# A minibinder interface on a deazaflavin-dependent oxidoreductase

The starting design is a 67-residue minibinder made of β-strands and a helix, and it has no well-defined position on its target, a nitroreductase family deazaflavin-dependent oxidoreductase from Naasia lichenicola. All structures and outcomes here come from a structure prediction model, and real binding may differ.

Target sequence: MDATDDGQPDQLQFNAQVIEQFRAGGEVQGLHRERLVLLTTTGRRSGEQITAPMMFHLDGGVPVVIASNMGALAHPGWFLNLEADPEVTVELPDKAYRSRAVVLDGAEYDRVWADVTRDSPFFLEHQAQTPRRIPLVSLPAL

Starting design: MLKLKSGKEIRVIKGDDKEYFLINGNILTYINLKTKKIERYKLTKKEFKEAIEFLEKKFGKKKIFIQ

Predicted complex (target, then binder):
């Protein structure tokens, strides 16, 4: 579930459960904990803090998140939020930190996209389903 | 095919290395990159837990992803 202000109730409930279990430090049942990050952005309309669980890729030790939105035409809400306000909170399994999110472009985008799609080839199908270029967002520590 | 206790069936063809299972909230998506088949299943909490446990045992955690 992305960090949408108008998310579907069932998906919001599932994400809330994942967030609670992740923050408690125990198992997040059925999920690959070591590949999970919680990204907290500022809602571009509400101004409220919105947390979304998602997978991440490591590029040189820096987390990168992929705004594929399952190949949908629209960007996920969390991406729109961080475009409006790039200061975000990142919660990894073992640490949490503040980041100023960096939307990748150019050769850096191409390099990281190649790595991401090598590890997670289904992103190629997501990209094929939409005319928008799927954003890659680096989350370096401040 | 995985048949859940509820009777719902989830596509599992034969463990091709091009099969992936994606999680987005309560929706489980099967995707096969070779055949281009995509199927989506809206699952209850009970069905979700059952499905993920089976898929992890059969295919390992590397085939299951969170979107």
């Amino acid at each position: 579930m992305d960090a949408t202000d108008d998310g579907q109730p069932d998906q919001l409930q599932f994400n809330a459960q994942v967030i609670e279990q992740f923050r408690a430090g125990g198992e997040v049942q059925g999920l690959h904990r070591e590949r999970l990050v919680l990204l907290t952005t500022t809602g571009r309309r509400s101004g409220e803090q919105i947390t979304a669980p998602m997978m991440f890729h490591l590029d040189g030790g820096v987390p990168v998140v992929i705004a594929s939105n399952m190949g949908a035409l629209a960007h996920p809400g969390w991406f729109l939020n961080l475009e409006a306000d790039p200061e975000v909170t990142v919660e990894l399994p073992d640490k949490a930190y503040r980041s100023r999110a960096v939307v990748l472009d150019g050769a850096e985008y191409d390099r990281v996209w190649a790595d991401v799609t090598r590890d997670s080839p289904f992103f190629l199908e997501h990209q094929a389903q939409t005319p928008r270029r799927i954003p890659l967002v680096s989350l370096p520590a401040l | 095919m995985l048949k859940l206790k509820s009777g719902k069936e989830i596509r599992v063809i034969k463990g091709d290395d091009k099969e992936y299972f994606l999680i987005n909230g309560n929706i489980l998506t099967y995707i096969n990159l070779k055949t281009k088949k995509i199927e989506r299943y809206k699952l209850t909490k009970k069905e979700f837990k059952e499905a993920i446990e089976f898929l992890e045992k059969k295919f390992g955690k590397k085939k299951i992803f969170i979107q």

Each round makes one or more replacements in the working design, the best so far, and is judged against it.

## The third strand and the binder's C-terminus

The first round, L22F/I66M, is predicted to bind better than the starting design, and the binder now takes up a defined position. Its F22, in the third strand, rests against target M70, F122, F123 and H126, a largely aromatic patch that plausibly suits a ring. Binder M66, in the sixth strand, lies against target P53 and M55 and forms a backbone-to-backbone hydrogen bond with the latter, as paired strands do. Neither replacement is tested alone, so they share the credit, and both enter the working design.

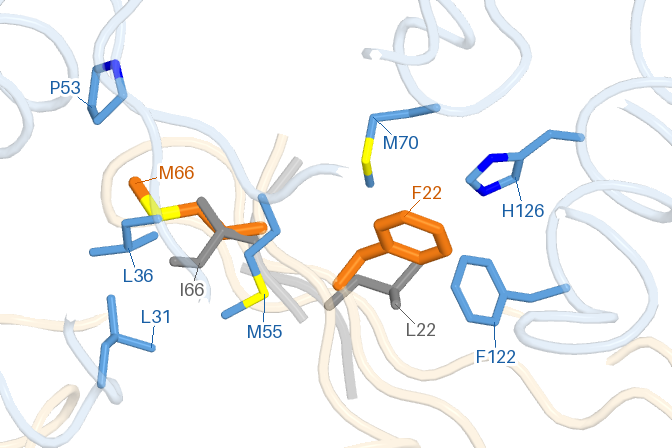
L22F/I66M near target L31, L36, P53, M55, M70, F122 and H126, with old side chains in gray, new ones in orange and target residues in blue. These views use one predicted model apiece and draw its polar contacts as dashes; a bond that most other predictions lack is treated as absent in the text.

With I23V, the design is less likely to bind, by the model. Binder I23 only grazes target L31, yet with valine the complex has no reliable arrangement. So faint a contact does not explain the loss. Isoleucine stays.

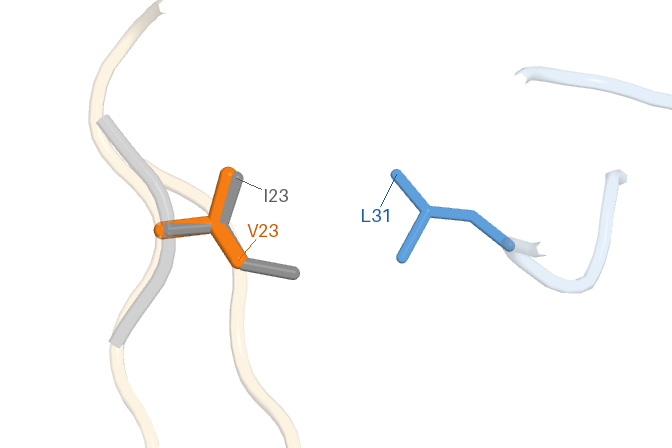
I23V beside target L31.

Q67Y, at the binder's last residue, is predicted to bind far worse and is discarded. The glutamine hydrogen-bonds to target S68 and to the backbone of target I66 and N69, whereas tyrosine leaves the binder without a settled position. An amide can both donate and accept hydrogen bonds from the end of a flexible chain, and a bulky ring probably cannot reproduce that geometry.

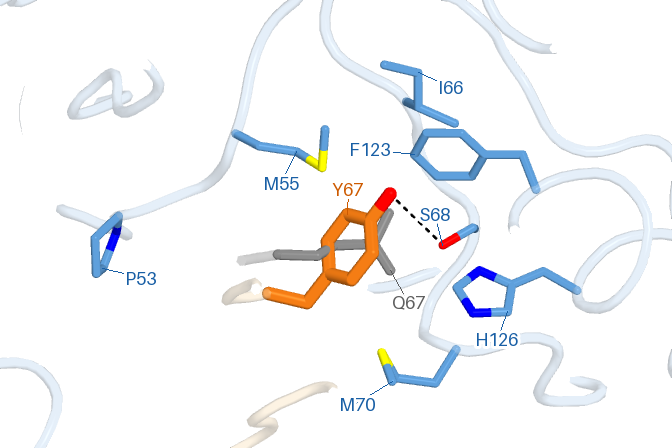
Q67Y among target P53, M55, I66, S68, M70, F123 and H126.

## Loops, strands and the target's N-terminal region

I27V, in the fourth strand, leaves the predicted binding about the same. Isoleucine lies against target Q11, which the shorter valine merely brushes, and binder K45 loses its hydrogen bond to target Q17. These contacts seem to matter little at this stage, and the working design keeps I27.

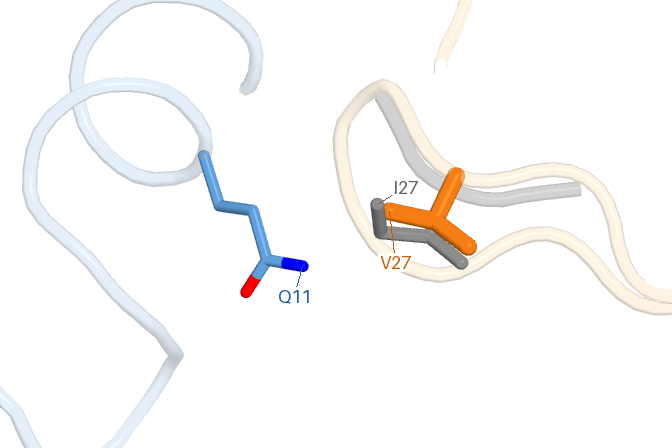
I27V beside target Q11.

The model rates I13G as less likely to bind. Binder I13 sits in a loop and has no consistent contact with the target, but with glycine the binder's placement becomes uncertain. The cause may be internal, since glycine removes a hydrophobic side chain and loosens the backbone. The replacement is dropped.

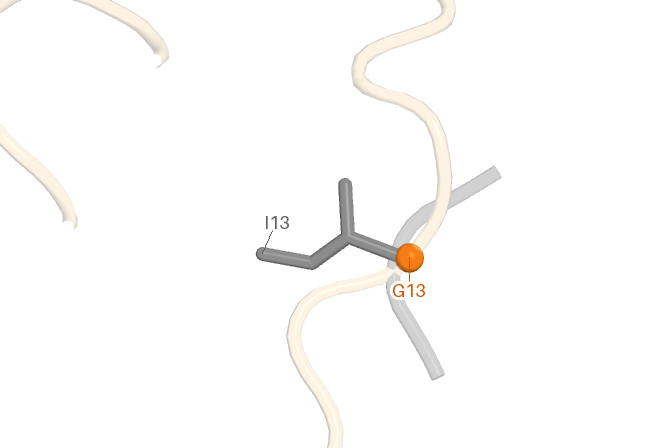
I13G, with no target residue near enough to be drawn.

K42D makes predicted binding much worse. Binder K42, in the fifth strand, lies along target D10 and forms a salt bridge with it, and the aspartate variant has no dependable binding position. Reversing the charge would turn attraction into repulsion, which is a likely reason. Lysine is retained.

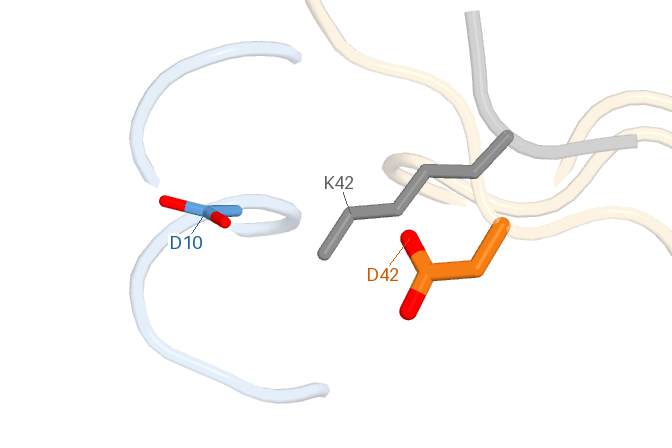
K42D beside target D10.

G25Y is about as likely to bind as the working design, by the model. The binder's loop glycine makes only glancing contact with target Q11, F14 and N15, while tyrosine settles against Q11 and N15. There is evidently room for a ring, but covering these polar side chains brings no apparent benefit, and G25 remains.

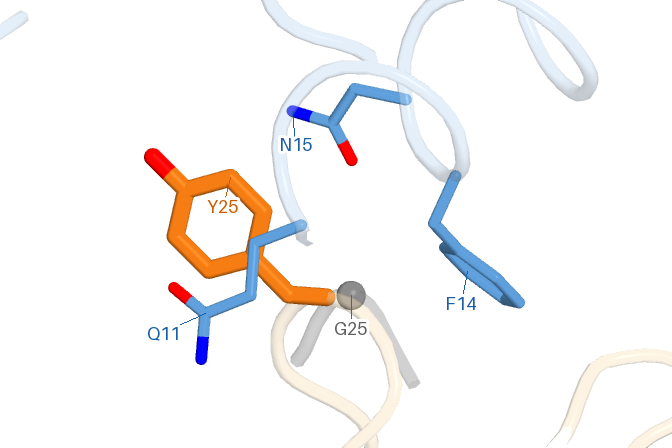
G25Y near target Q11, F14 and N15.

For N24D, the prediction is worse binding. Binder N24, in the third strand, rests against target M70, and with aspartate the model cannot place the binder with confidence. The two side chains have nearly the same shape, so the new negative charge or the loss of a hydrogen-bond donor is probably responsible. Asparagine is kept.

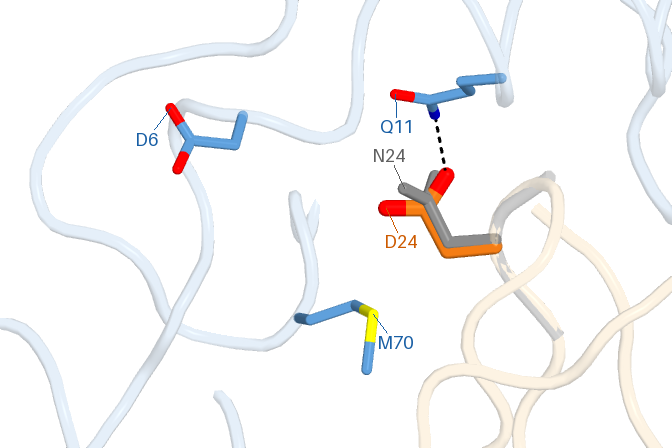
N24D near target D6, Q11 and M70.

The pair Y20M/K49L is far less likely to bind, by the model, and is not adopted. Beforehand, binder Y20 lies against target P121 and F122, while K49, on the binder's helix, touches target Q29 and forms a salt bridge with target E27. Afterwards no clear arrangement emerges. Losing either the aromatic ring or the charge pair could account for this, and the round cannot separate them.

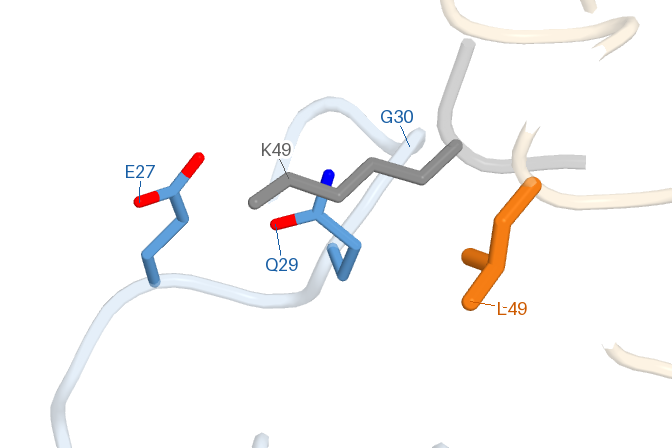
K49L near target E27, Q29 and G30.

## Around target M70 and F14

T29S is predicted to bind better and joins the working design. Threonine and serine alike only skim target M70 from the fourth strand, so the visible differences lie elsewhere. Binder I23 now meets target F14, binder I27 meets target M70, and binder I31 meets target E125. Meanwhile binder Y20 leaves target P121, binder N26 leaves target F14, and the hydrogen bond from binder K45 to target Q17 is lost. Removing a methyl group may let the sheet settle differently against the target.

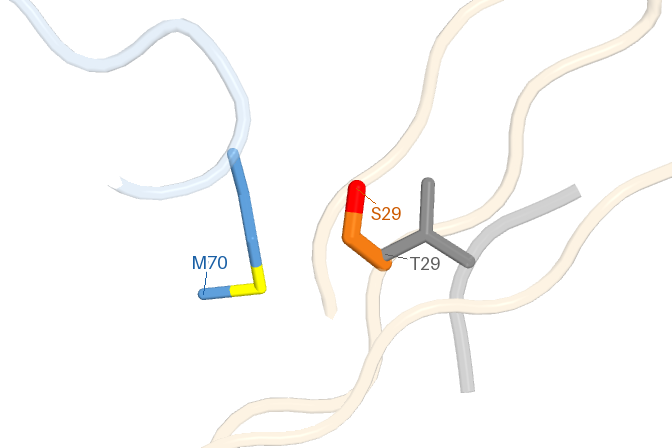
T29S beside target M70.

F48L, on the helix, makes the design far more likely to bind, by the model. Leucine lies against target F14, as phenylalanine does before it. In addition, binder N26 gains a backbone-to-backbone hydrogen bond with target Q11, and binder K45 reaches target Q13 and regains its hydrogen bond to target Q17, although binder Q67 parts from target M70. The smaller side chain plausibly keeps the hydrophobic contact while letting the target helix that bears F14 fit more closely. L48 is carried forward.

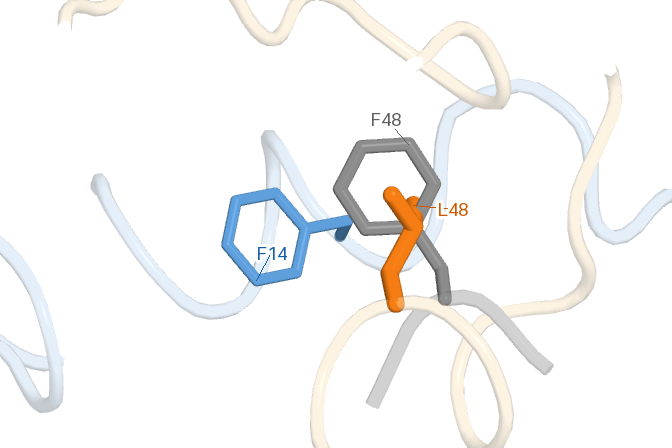
F48L beside target F14.

The next round, I23V/K62E, is predicted to bind worse. Binder V23 still touches target F14, and binder E62 keeps the hydrogen bond to target R35, which uses the binder's backbone. Binder I38, K61 and Q67 gain contacts with target E125, R35 and M70, respectively. However, the hydrogen bonds from binder N26 to target Q11 and binder K45 to target Q17 disappear, as does the contact of binder Q67 with target M55. The earlier result for I23V casts suspicion on valine, but K62E is never tested alone. Neither is kept.

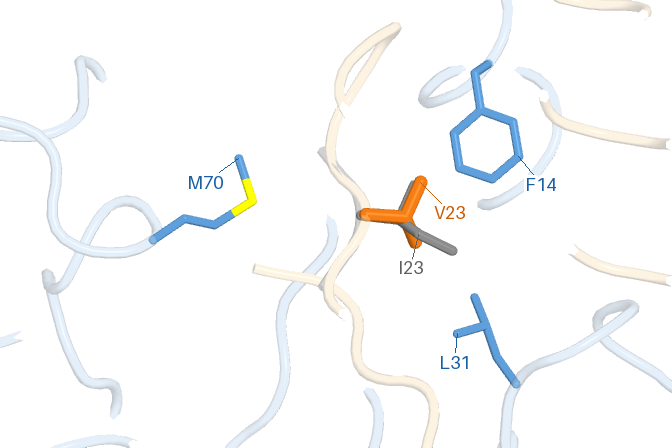
I23V near target F14, L31 and M70.

Tried on the present working design, I27V again makes no appreciable difference to predicted binding. Either side chain at this position lies against target M70, and with valine, binder Q67 touches that methionine too. The extra carbon of isoleucine appears dispensable, but with nothing gained I27 stays.

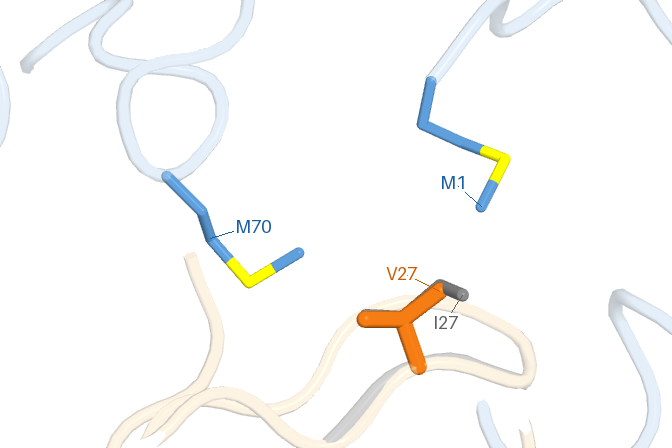
I27V near target M1 and M70.

## Around target S68, G30 and H126

Q67S is much less likely to bind, by the model. In the working design, binder Q67 fits against target M55, S68 and F123 and hydrogen-bonds to S68 and the backbone of target I66. Serine makes only light contact with target P53, M54, S68 and N69. Elsewhere binder N24 gains contact with target M70, but binder N24 and G25 lose their hydrogen bonds to target N15, and binder N26 loses its bond to target Q11. Since tyrosine also fares badly, the site seems to need glutamine's particular reach and amide group, and Q67 is retained.

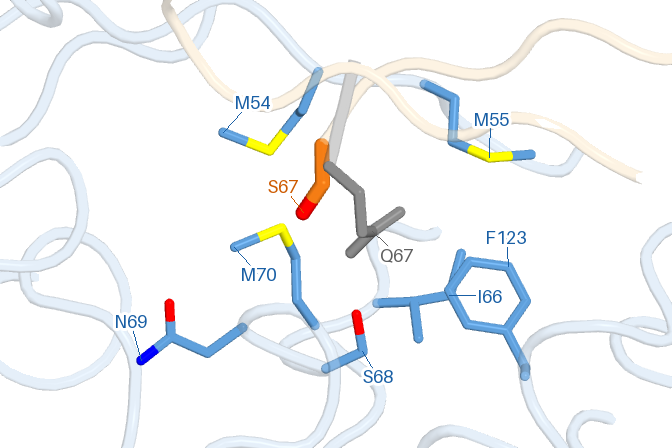
Q67S among target M54, M55, I66, S68, N69, M70 and F123.

Predicted binding is essentially unchanged by E56Q. The glutamate, on the binder's helix, rests against target G30, and glutamine touches it more lightly. Glycine offers no charged partner, which may be why removing the charge matters so little. The working design keeps E56.

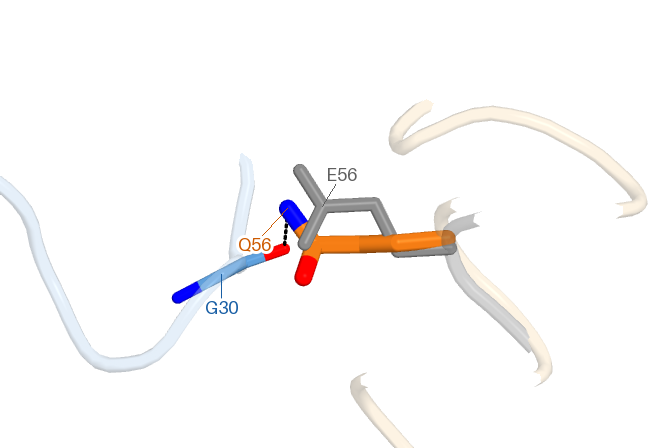
E56Q beside target G30.

With I31Y, the design is predicted to bind far worse. Binder I31, in the fourth strand, lies against target E125 and H126, whereas tyrosine retains only E125. Binder L33 also leaves target P121, and binder K45 loses both its packing and its hydrogen bond with target Q17, though binder Q67 gains contact with target M70. The ring is probably too large to fit against this target helix without shifting the binder, so I31 stays.

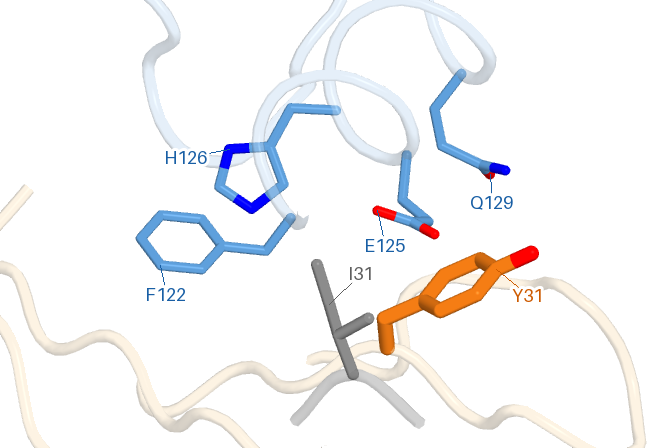
I31Y near target F122, E125, H126 and Q129.

## The assembled interface

The best design overall carries L22F/T29S/F48L/I66M. It is predicted to bind far better than the starting design, and the model places it on the target with confidence.

Final design: MLKLKSGKEIRVIKGDDKEYFFINGNILSYINLKTKKIERYKLTKKELKEAIEFLEKKFGKKKIFMQ

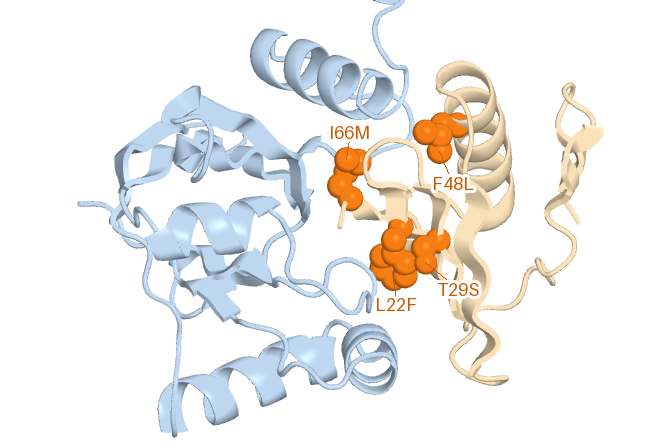
The whole final complex, with the target in pale blue, the binder in pale orange and the side chains that differ from the start as orange spheres.

The predictions favor a binder that covers the target's hydrophobic patches with side chains of well-matched size. Binder F22 sets an aromatic ring against target M70, F122 and H126, flanked by binder Y20, I31 and L33. Binder M66 pairs its backbone with target M55 and contacts target F14, L31, L36, P53 and M54, although its benefit is established only together with F22. Around target F14 lie the aliphatic binder residues I23, L48 and I52, with leucine strongly preferred to phenylalanine at 48. Near target M70, serine is preferred to threonine at binder position 29.

Polar contacts complete the modelled interface. Binder position 67 favors glutamine, for its hydrogen bonds to target S68 and the backbone of target I66. The binder's N24 to N26 segment bonds to target N15 and Q11, while binder K45 bonds to target Q17 and binder K36 pairs with target E125, though these lysines are never replaced.

Tyrosine at binder position 25, valine at 27 and glutamine at 56 are tolerated without predicted gain. The predictions argue against tyrosine or serine at 67, tyrosine at 31, aspartate at 24 or 42, valine at 23, glycine at 13, and the combination Y20M/K49L.